# Antibody Fv mutations against a DUF3343 domain-containing protein

The starting design is an antibody Fv with a heavy chain (HC) and a light chain (LC), set against a DUF3343 domain-containing protein from Chloroflexota. Nothing here is measured: all structures and effects on binding are computed. Numbering is sequential along each chain, not by an antibody scheme.

Target sequence: MESLYGVVLFHSTSHTLRAEKVLQKAGISCKLIPVPRHLSSDCGVCLRIKRADKEVVRRVLEAARLEIEGVHEI

Starting design: VH: QVQLQQSGTELKKPGASVKISCKATGYNIRDYAMEWIKQRPGHGLEWIGEILAIIGEINYNENFKGKATFTANTSSNTVYMQLSSLTSEDSAVYYCAREGFSADFDYWGQGTLVTVSA VL: DIVMTQSQKFMSTSVGDRVSVTCKASQNIDNYLAWYQEKPGQSPKTLIYSASNRASGVPDRFTGSASGTDFTLTITNVQSEDLAEYFCQQYDKLPYTFGGGTKLEIK

In silico complex, binder last:
Amino acid sequence: MESLYGVVLFHSTSHTLRAEKVLQKAGISCKLIPVPRHLSSDCGVCLRIKRADKEVVRRVLEAARLEIEGVHEI
Amino acid sequence: QVQLQQSGTELKKPGASVKISCKATGYNIRDYAMEWIKQRPGHGLEWIGEILAIIGEINYNENFKGKATFTANTSSNTVYMQLSSLTSEDSAVYYCAREGFSADFDYWGQGTLVTVSA
Amino acid sequence: DIVMTQSQKFMSTSVGDRVSVTCKASQNIDNYLAWYQEKPGQSPKTLIYSASNRASGVPDRFTGSASGTDFTLTITNVQSEDLAEYFCQQYDKLPYTFGGGTKLEIK
Repeated sequence: MESLYGVVLFHSTSHTLRAEKVLQKAGISCKLIPVPRHLSSDCGVCLRIKRADKEVVRRVLEAARLEIEGVHEI
Repeated sequence: QVQLQQSGTELKKPGASVKISCKATGYNIRDYAMEWIKQRPGHGLEWIGEILAIIGEINYNENFKGKATFTANTSSNTVYMQLSSLTSEDSAVYYCAREGFSADFDYWGQGTLVTVSA
Repeated sequence: DIVMTQSQKFMSTSVGDRVSVTCKASQNIDNYLAWYQEKPGQSPKTLIYSASNRASGVPDRFTGSASGTDFTLTITNVQSEDLAEYFCQQYDKLPYTFGGGTKLEIK
């Protein structure tokens, strides 16, 4: 592992922005970044999260009924 | 190879504005966030903010809101920073830098010296 | 804002020596820390990211380590080309913040 981050991919910029708000309200650190070039995505932006938060992010977004395209460690 | 080429030295009077360019080669500016950093002698480095050119999203350091404005032209693969209402405190070297996926700044421009004097 | 403190502004050493540049964060930043090298007349470049990972092309005589909020850049077998200013930078939270820098002089 060369970084301490993961990324969450979404189907649109709108989904990504809504997810950002949901995670922020839950007190989970995240940042909007361009999708890394080695990953495929339906849109060009994603949320960068701390790698250790991968499972809590999945649960919070699932509870908010936000579908994710994928989650990747980077 | 990735290179960030900044515009040249600026000599300005108080109250003026300046626009610094940062042209990227070797990658597309839509694919990485671009950072701006201020360096004054004896004051170290200060993060000004960043732009995500792909959607125009900007994060400013609160200390630079109203001072700095970022724009991007994806057709020319260039980002810009404008500094307004210049004072002597704005005299510095300004860097652009690319944020890598590990969040470190992996490529830096050569710096642009801005000198503000009456 | 997270304050990054490099308590030694200047350090002097000789070729072949071992030196350590230190940096302290004002709060827990886990390992979200980079070290940059700024040689005279050059722009900064990354030496270390994630507190301990060497950037591509960085010699293995540069190592980063962490203990709590204390971070260390260690240079073994110092070379004349290591004359530079060294900065730490946290990227745990915005705004990103830098240490004040440590100038390494080579005798």

The HC covers target L32, I33, P34, P36, G44 and V45, while the LC lies against target E2, L4 and Y5. Salt bridges link HC D31 to target R37, HC E50 to target K31, HC E99 to target K31 and R48, and LC D30 and D92 to target K50.

## LC D92S

The LC D92S candidate is predicted to bind more weakly than the running best, here the starting design. This CDR-L3 aspartate forms a salt bridge with target K50, whereas serine only grazes target S29 and K50. Losing the charge pair probably explains the result, and the aspartate stays.

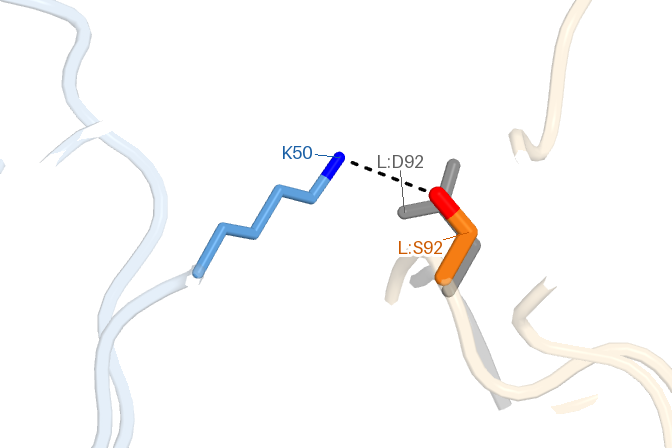
LC D92S beside target K50, with the old side chain in gray, the new one in orange and target residues in blue. In every panel, a dashed line is a polar contact in that particular model; the discussion ignores those that don't recur across predictions.

## HC Y32D and LC Y96D

Here HC Y32D and LC Y96D are examined together, and predicted binding is diminished. In CDR-H1, the new aspartate trades a faint contact with target P34 for a salt bridge to target R37. In CDR-L3, tyrosine's hydrogen bonds to target K31 and R48 vanish, and the shorter aspartate finds no stable partner. LC Y91 also loses its backbone hydrogen bond to target Y5. These losses may outweigh the new bridge, and neither mutation is kept.

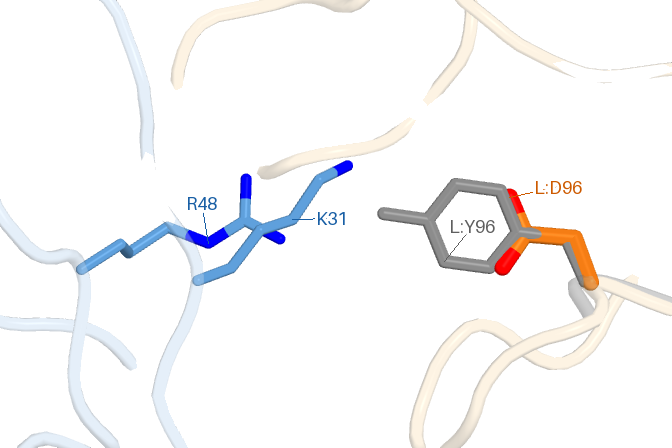
LC Y96D with target K31 and R48.

## HC A33I and HC I54V

With HC A33I and HC I54V, predicted affinity improves. In CDR-H1, alanine hardly reaches target P34, but isoleucine packs against target I33 and P34. In CDR-H2, valine contacts target P34 where isoleucine met target G44. Elsewhere, LC Y49 gains contact with target M1, HC E57 leaves target L32, and LC K93 approaches the like-charged target K50. Fuller coverage of the nonpolar patch plausibly drives the gain, and both mutations enter the running best.

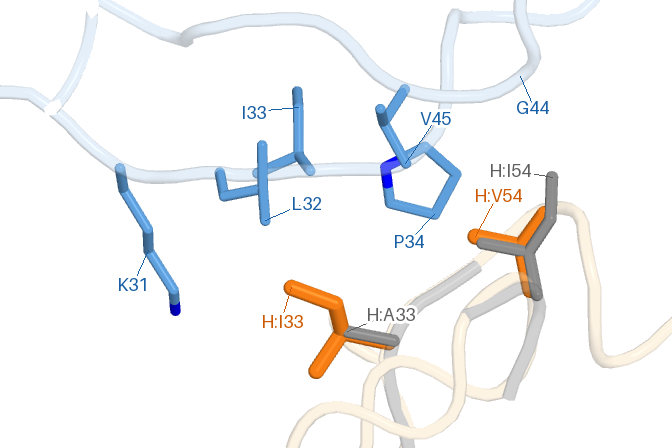
HC A33I and I54V along target K31 to P34, G44 and V45.

## LC N31L

The LC N31L form is predicted to perform better than the running best and replaces it. Asparagine in CDR-L1 only brushes target L4, while leucine rests against it, probably burying more nonpolar surface. Near target K50, both the LC D30 salt bridge and the unfavorable approach of LC K93 disappear.

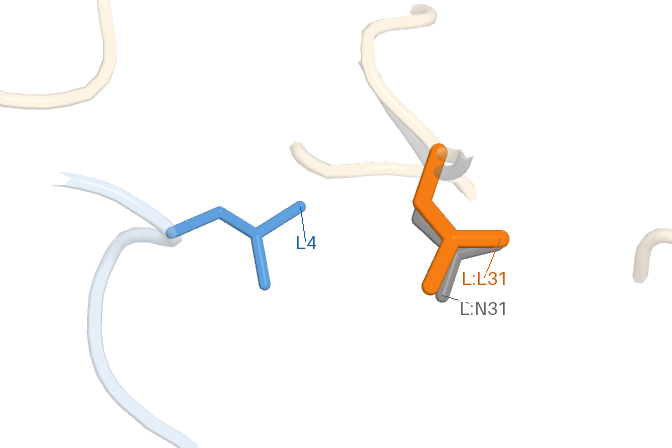
LC N31L beside target L4.

## HC V54I

For HC V54I, the prediction is no real difference in affinity. Valine now sits only loosely by target G44 and V45, and restoring isoleucine recovers packing on target G44. This suggests that HC A33I supplies most of the earlier paired gain. Valine stays.

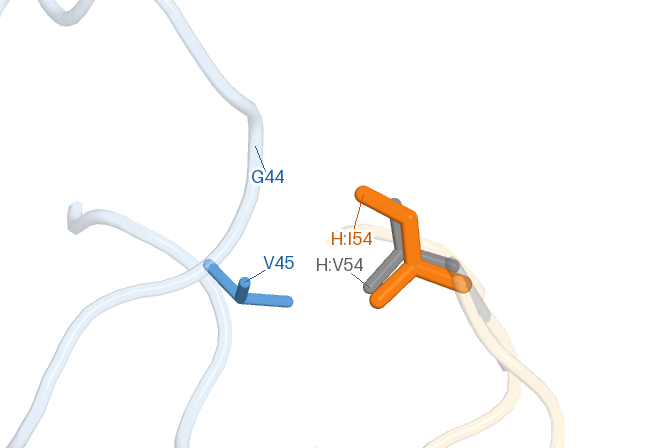
HC V54I near target G44 and V45.

## HC A103S

The HC A103S mutation seems to do nothing for predicted binding and is set aside. Serine keeps this CDR-H3 contact with target Y5 and adds a hydrogen bond to target R48, which may only repay the cost of removing water from the hydroxyl.

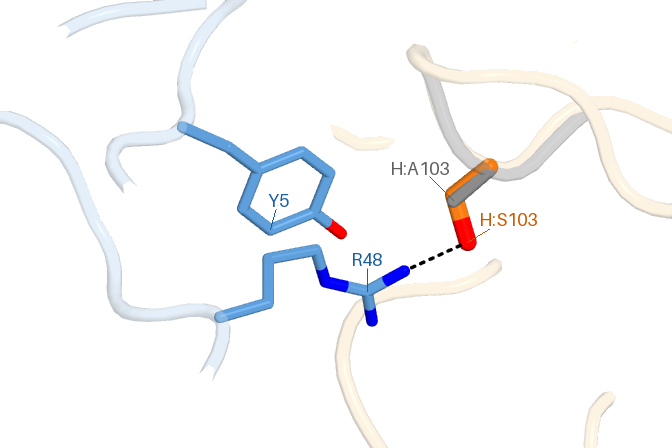
HC A103S with target Y5 and R48.

## HC S102T

The HC S102T candidate is predicted to bind as strongly as the running best. Serine in CDR-H3 skims target S3 and Y5, and threonine packs against target S3. The extra contact is apparently too small to matter, and serine remains.

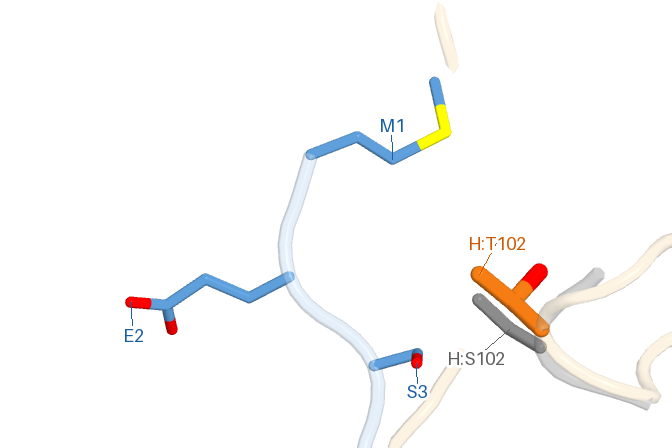
HC S102T near target M1, E2 and S3.

## HC S102T and LC Y32F

Here HC S102T is examined with LC Y32F, and predicted binding is unaffected. This time threonine only grazes target Y5. In CDR-L1, phenylalanine gives up tyrosine's hydrogen bond to the target L4 backbone but still lies against target L4, Y5 and K50. Neither mutation is carried forward.

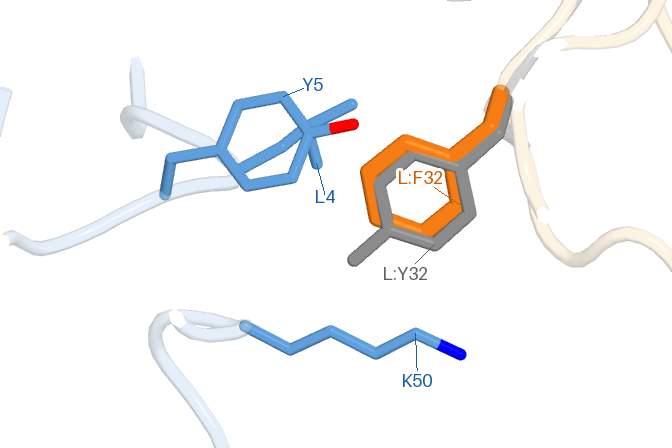
LC Y32F with target L4, Y5 and K50.

## LC Y91V

With LC Y91V, predicted affinity improves, giving a new running best. Tyrosine in CDR-L3 packs against target Y5, which valine hardly reaches. Meanwhile, HC F101 gains a backbone hydrogen bond to target R48, and HC S102 takes over from HC A103 against target Y5. The smaller side chain may let CDR-H3 settle more favorably, since its own contacts do not explain the gain.

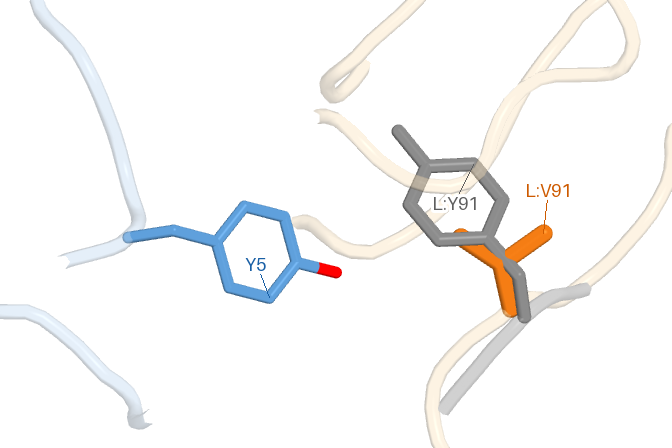
LC Y91V beside target Y5.

## LC L31Q and LC Y49H

The form carrying LC L31Q and LC Y49H is predicted to perform on a par with the running best and is not adopted. Glutamine meets target L4 as leucine does, so reach may matter more here than strict hydrophobicity. Framework LC Y49 only brushes target M1, and histidine makes no lasting contact. HC S102 loses its packing on target Y5.

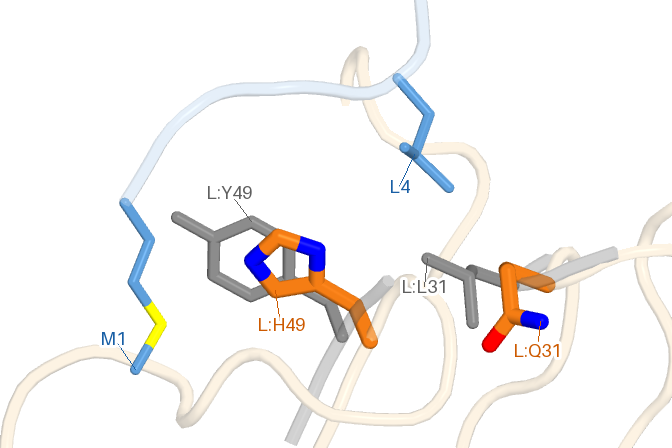
LC L31Q and Y49H with target L4 and M1.

## LC Y32F

For LC Y32F alone, the prediction is no real difference in affinity. The hydrogen bond to target L4 again goes, the ring stays against target L4, Y5 and K50, and HC A103 regains target Y5. The hydroxyl appears dispensable, though tyrosine is retained.

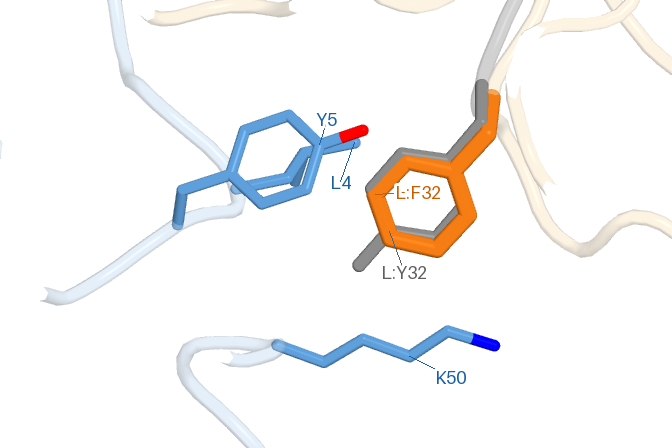
LC Y32F against target L4, Y5 and K50.

## HC F101M

The HC F101M mutation seems to leave predicted binding unchanged and is not kept. Methionine holds target P36 and adds target I74, but gives up phenylalanine's contact with target I33 and backbone hydrogen bond to target R48. HC S102 also leaves target Y5. Either large nonpolar side chain apparently serves, and the CDR-H3 contacts gained with LC Y91V do not look essential.

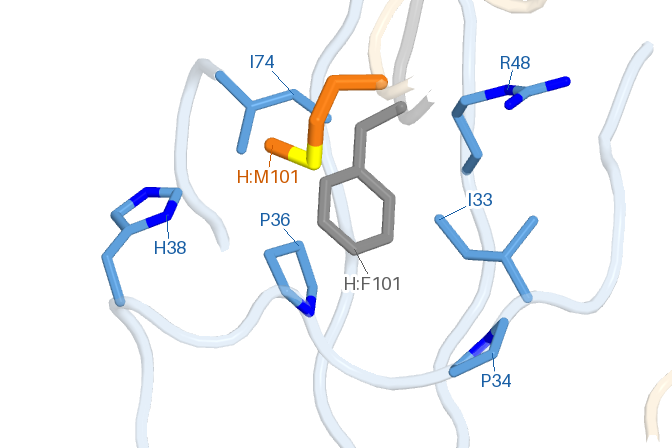
HC F101M among target I33, P34, P36, R48 and I74.

## HC S102I

The HC S102I candidate is predicted to bind as strongly as the running best. Isoleucine lies against target Y5 just as serine does, while LC N53 loses contact with target M1. Extra bulk brings no evident benefit, and serine stays.

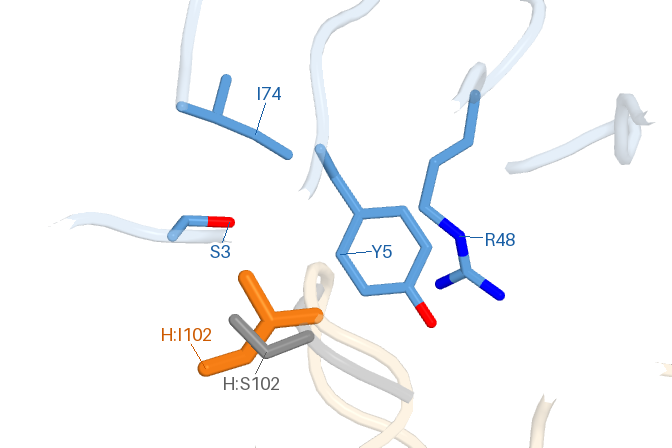
HC S102I with target S3, Y5, R48 and I74.

## HC I33Q and LC Y96D

Here HC I33Q and LC Y96D are examined together; predicted binding is diminished, and both are dropped. Glutamine preserves contact with target I33 and P34 but brings a polar amide to that nonpolar surface. Aspartate again loses the tyrosine's hydrogen bond to target K31, and HC A103 replaces HC S102 against target Y5. Appearing in both weakened pairs makes LC Y96D suspect, but it is never tested alone.

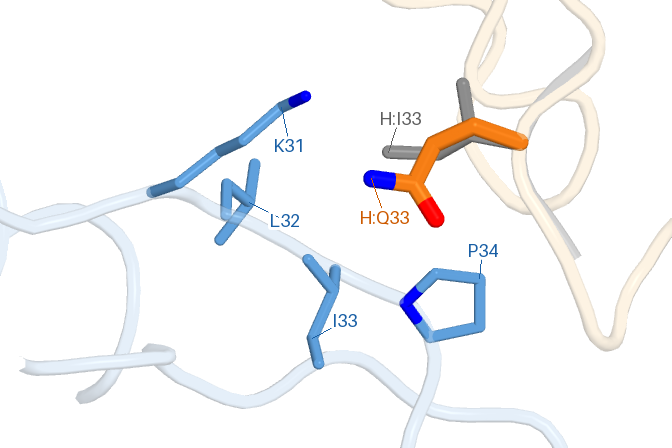
HC I33Q beside target K31, L32, I33 and P34.

## HC I55R

With HC I55R, predicted affinity worsens, so isoleucine stays. Arginine keeps this CDR-H2 contact with target V45 and adds target T13, while HC E57 no longer sits close to the like-charged target E20. These contacts do not explain the loss, which may reflect the cost of placing a charge against a largely nonpolar surface.

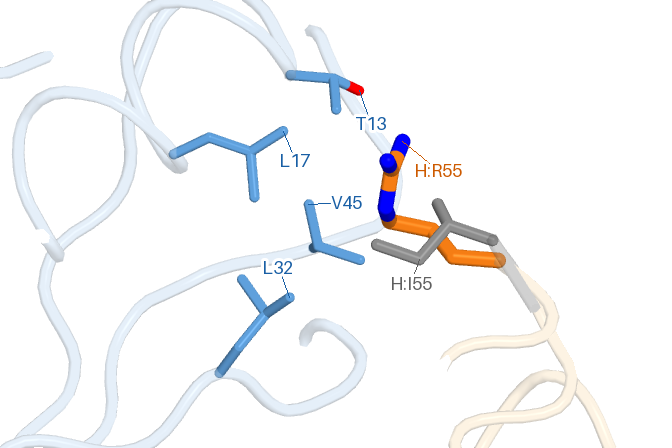
HC I55R among target T13, L17, L32 and V45.

## LC N53S

The LC N53S form is predicted to perform on a par with the running best and is set aside. Serine in CDR-L2 largely loses asparagine's contact with target M1. HC V54, F101 and A103 pick up target P34, I74 and Y5, respectively. These may compensate, or the target's terminus may simply contribute little.

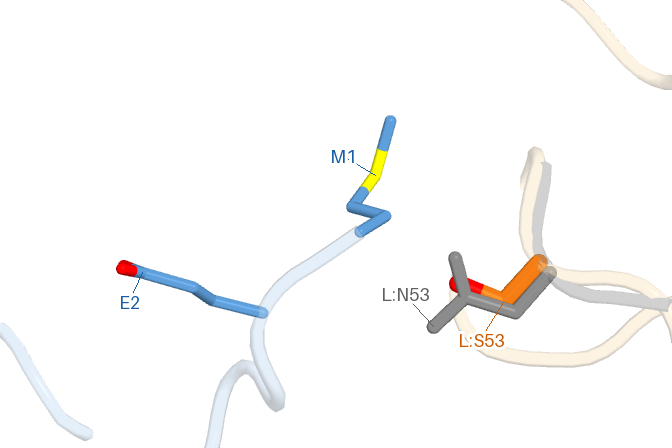
LC N53S near target M1 and E2.

## HC E35Y

For HC E35Y, the prediction is a loss in affinity, and glutamate stays. This CDR-H1 glutamate hardly touches target K31, whereas tyrosine hydrogen-bonds to it. Packing on target Y5 shifts from HC S102 to HC A103. The new bond may not make up for removing negative charge near the lysine or accommodating a bulky ring.

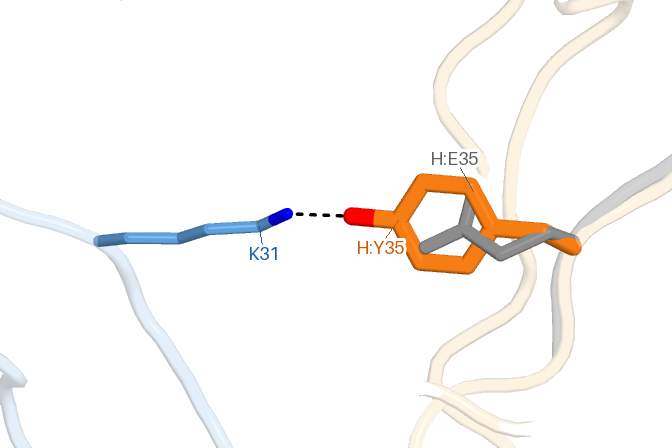
HC E35Y beside target K31.

## Final design and target preferences

The best design overall carries HC A33I, HC I54V, LC N31L and LC Y91V. It is predicted to bind far better than the starting design, and its interface is modelled with confidence.

Final design: VH: QVQLQQSGTELKKPGASVKISCKATGYNIRDYIMEWIKQRPGHGLEWIGEILAVIGEINYNENFKGKATFTANTSSNTVYMQLSSLTSEDSAVYYCAREGFSADFDYWGQGTLVTVSA VL: DIVMTQSQKFMSTSVGDRVSVTCKASQNIDLYLAWYQEKPGQSPKTLIYSASNRASGVPDRFTGSASGTDFTLTITNVQSEDLAEYFCQQVDKLPYTFGGGTKLEIK

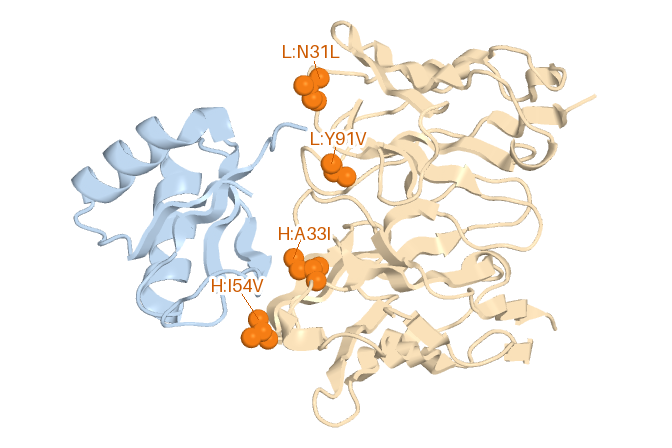
The final complex, with the target in pale blue, the binder in pale orange and side chains that differ from the start as orange spheres.

The predictions favor nonpolar coverage of target L32 to P36 and V45, supplied by HC I33, L52 and I55 and by phenylalanine or methionine at HC 101. Around target L4 and Y5, they favor a side chain that reaches target L4 from LC 31, an aromatic ring at LC 32, and valine over tyrosine at LC 91.

The target's basic residues appear to want acidic partners. LC D92 at target K50 has the most direct support. HC D31 at target R37, HC E50 at target K31, and HC E99 at target K31 and R48 persist but are never varied.

The predictions disfavor serine at LC 92, arginine at HC 55, tyrosine at HC 35 and, less certainly, aspartate in place of LC Y96. The substitutions tried at HC 54, 102 and 103 and LC 53 make little difference, and an added hydrogen bond or salt bridge does not by itself ensure stronger predicted binding.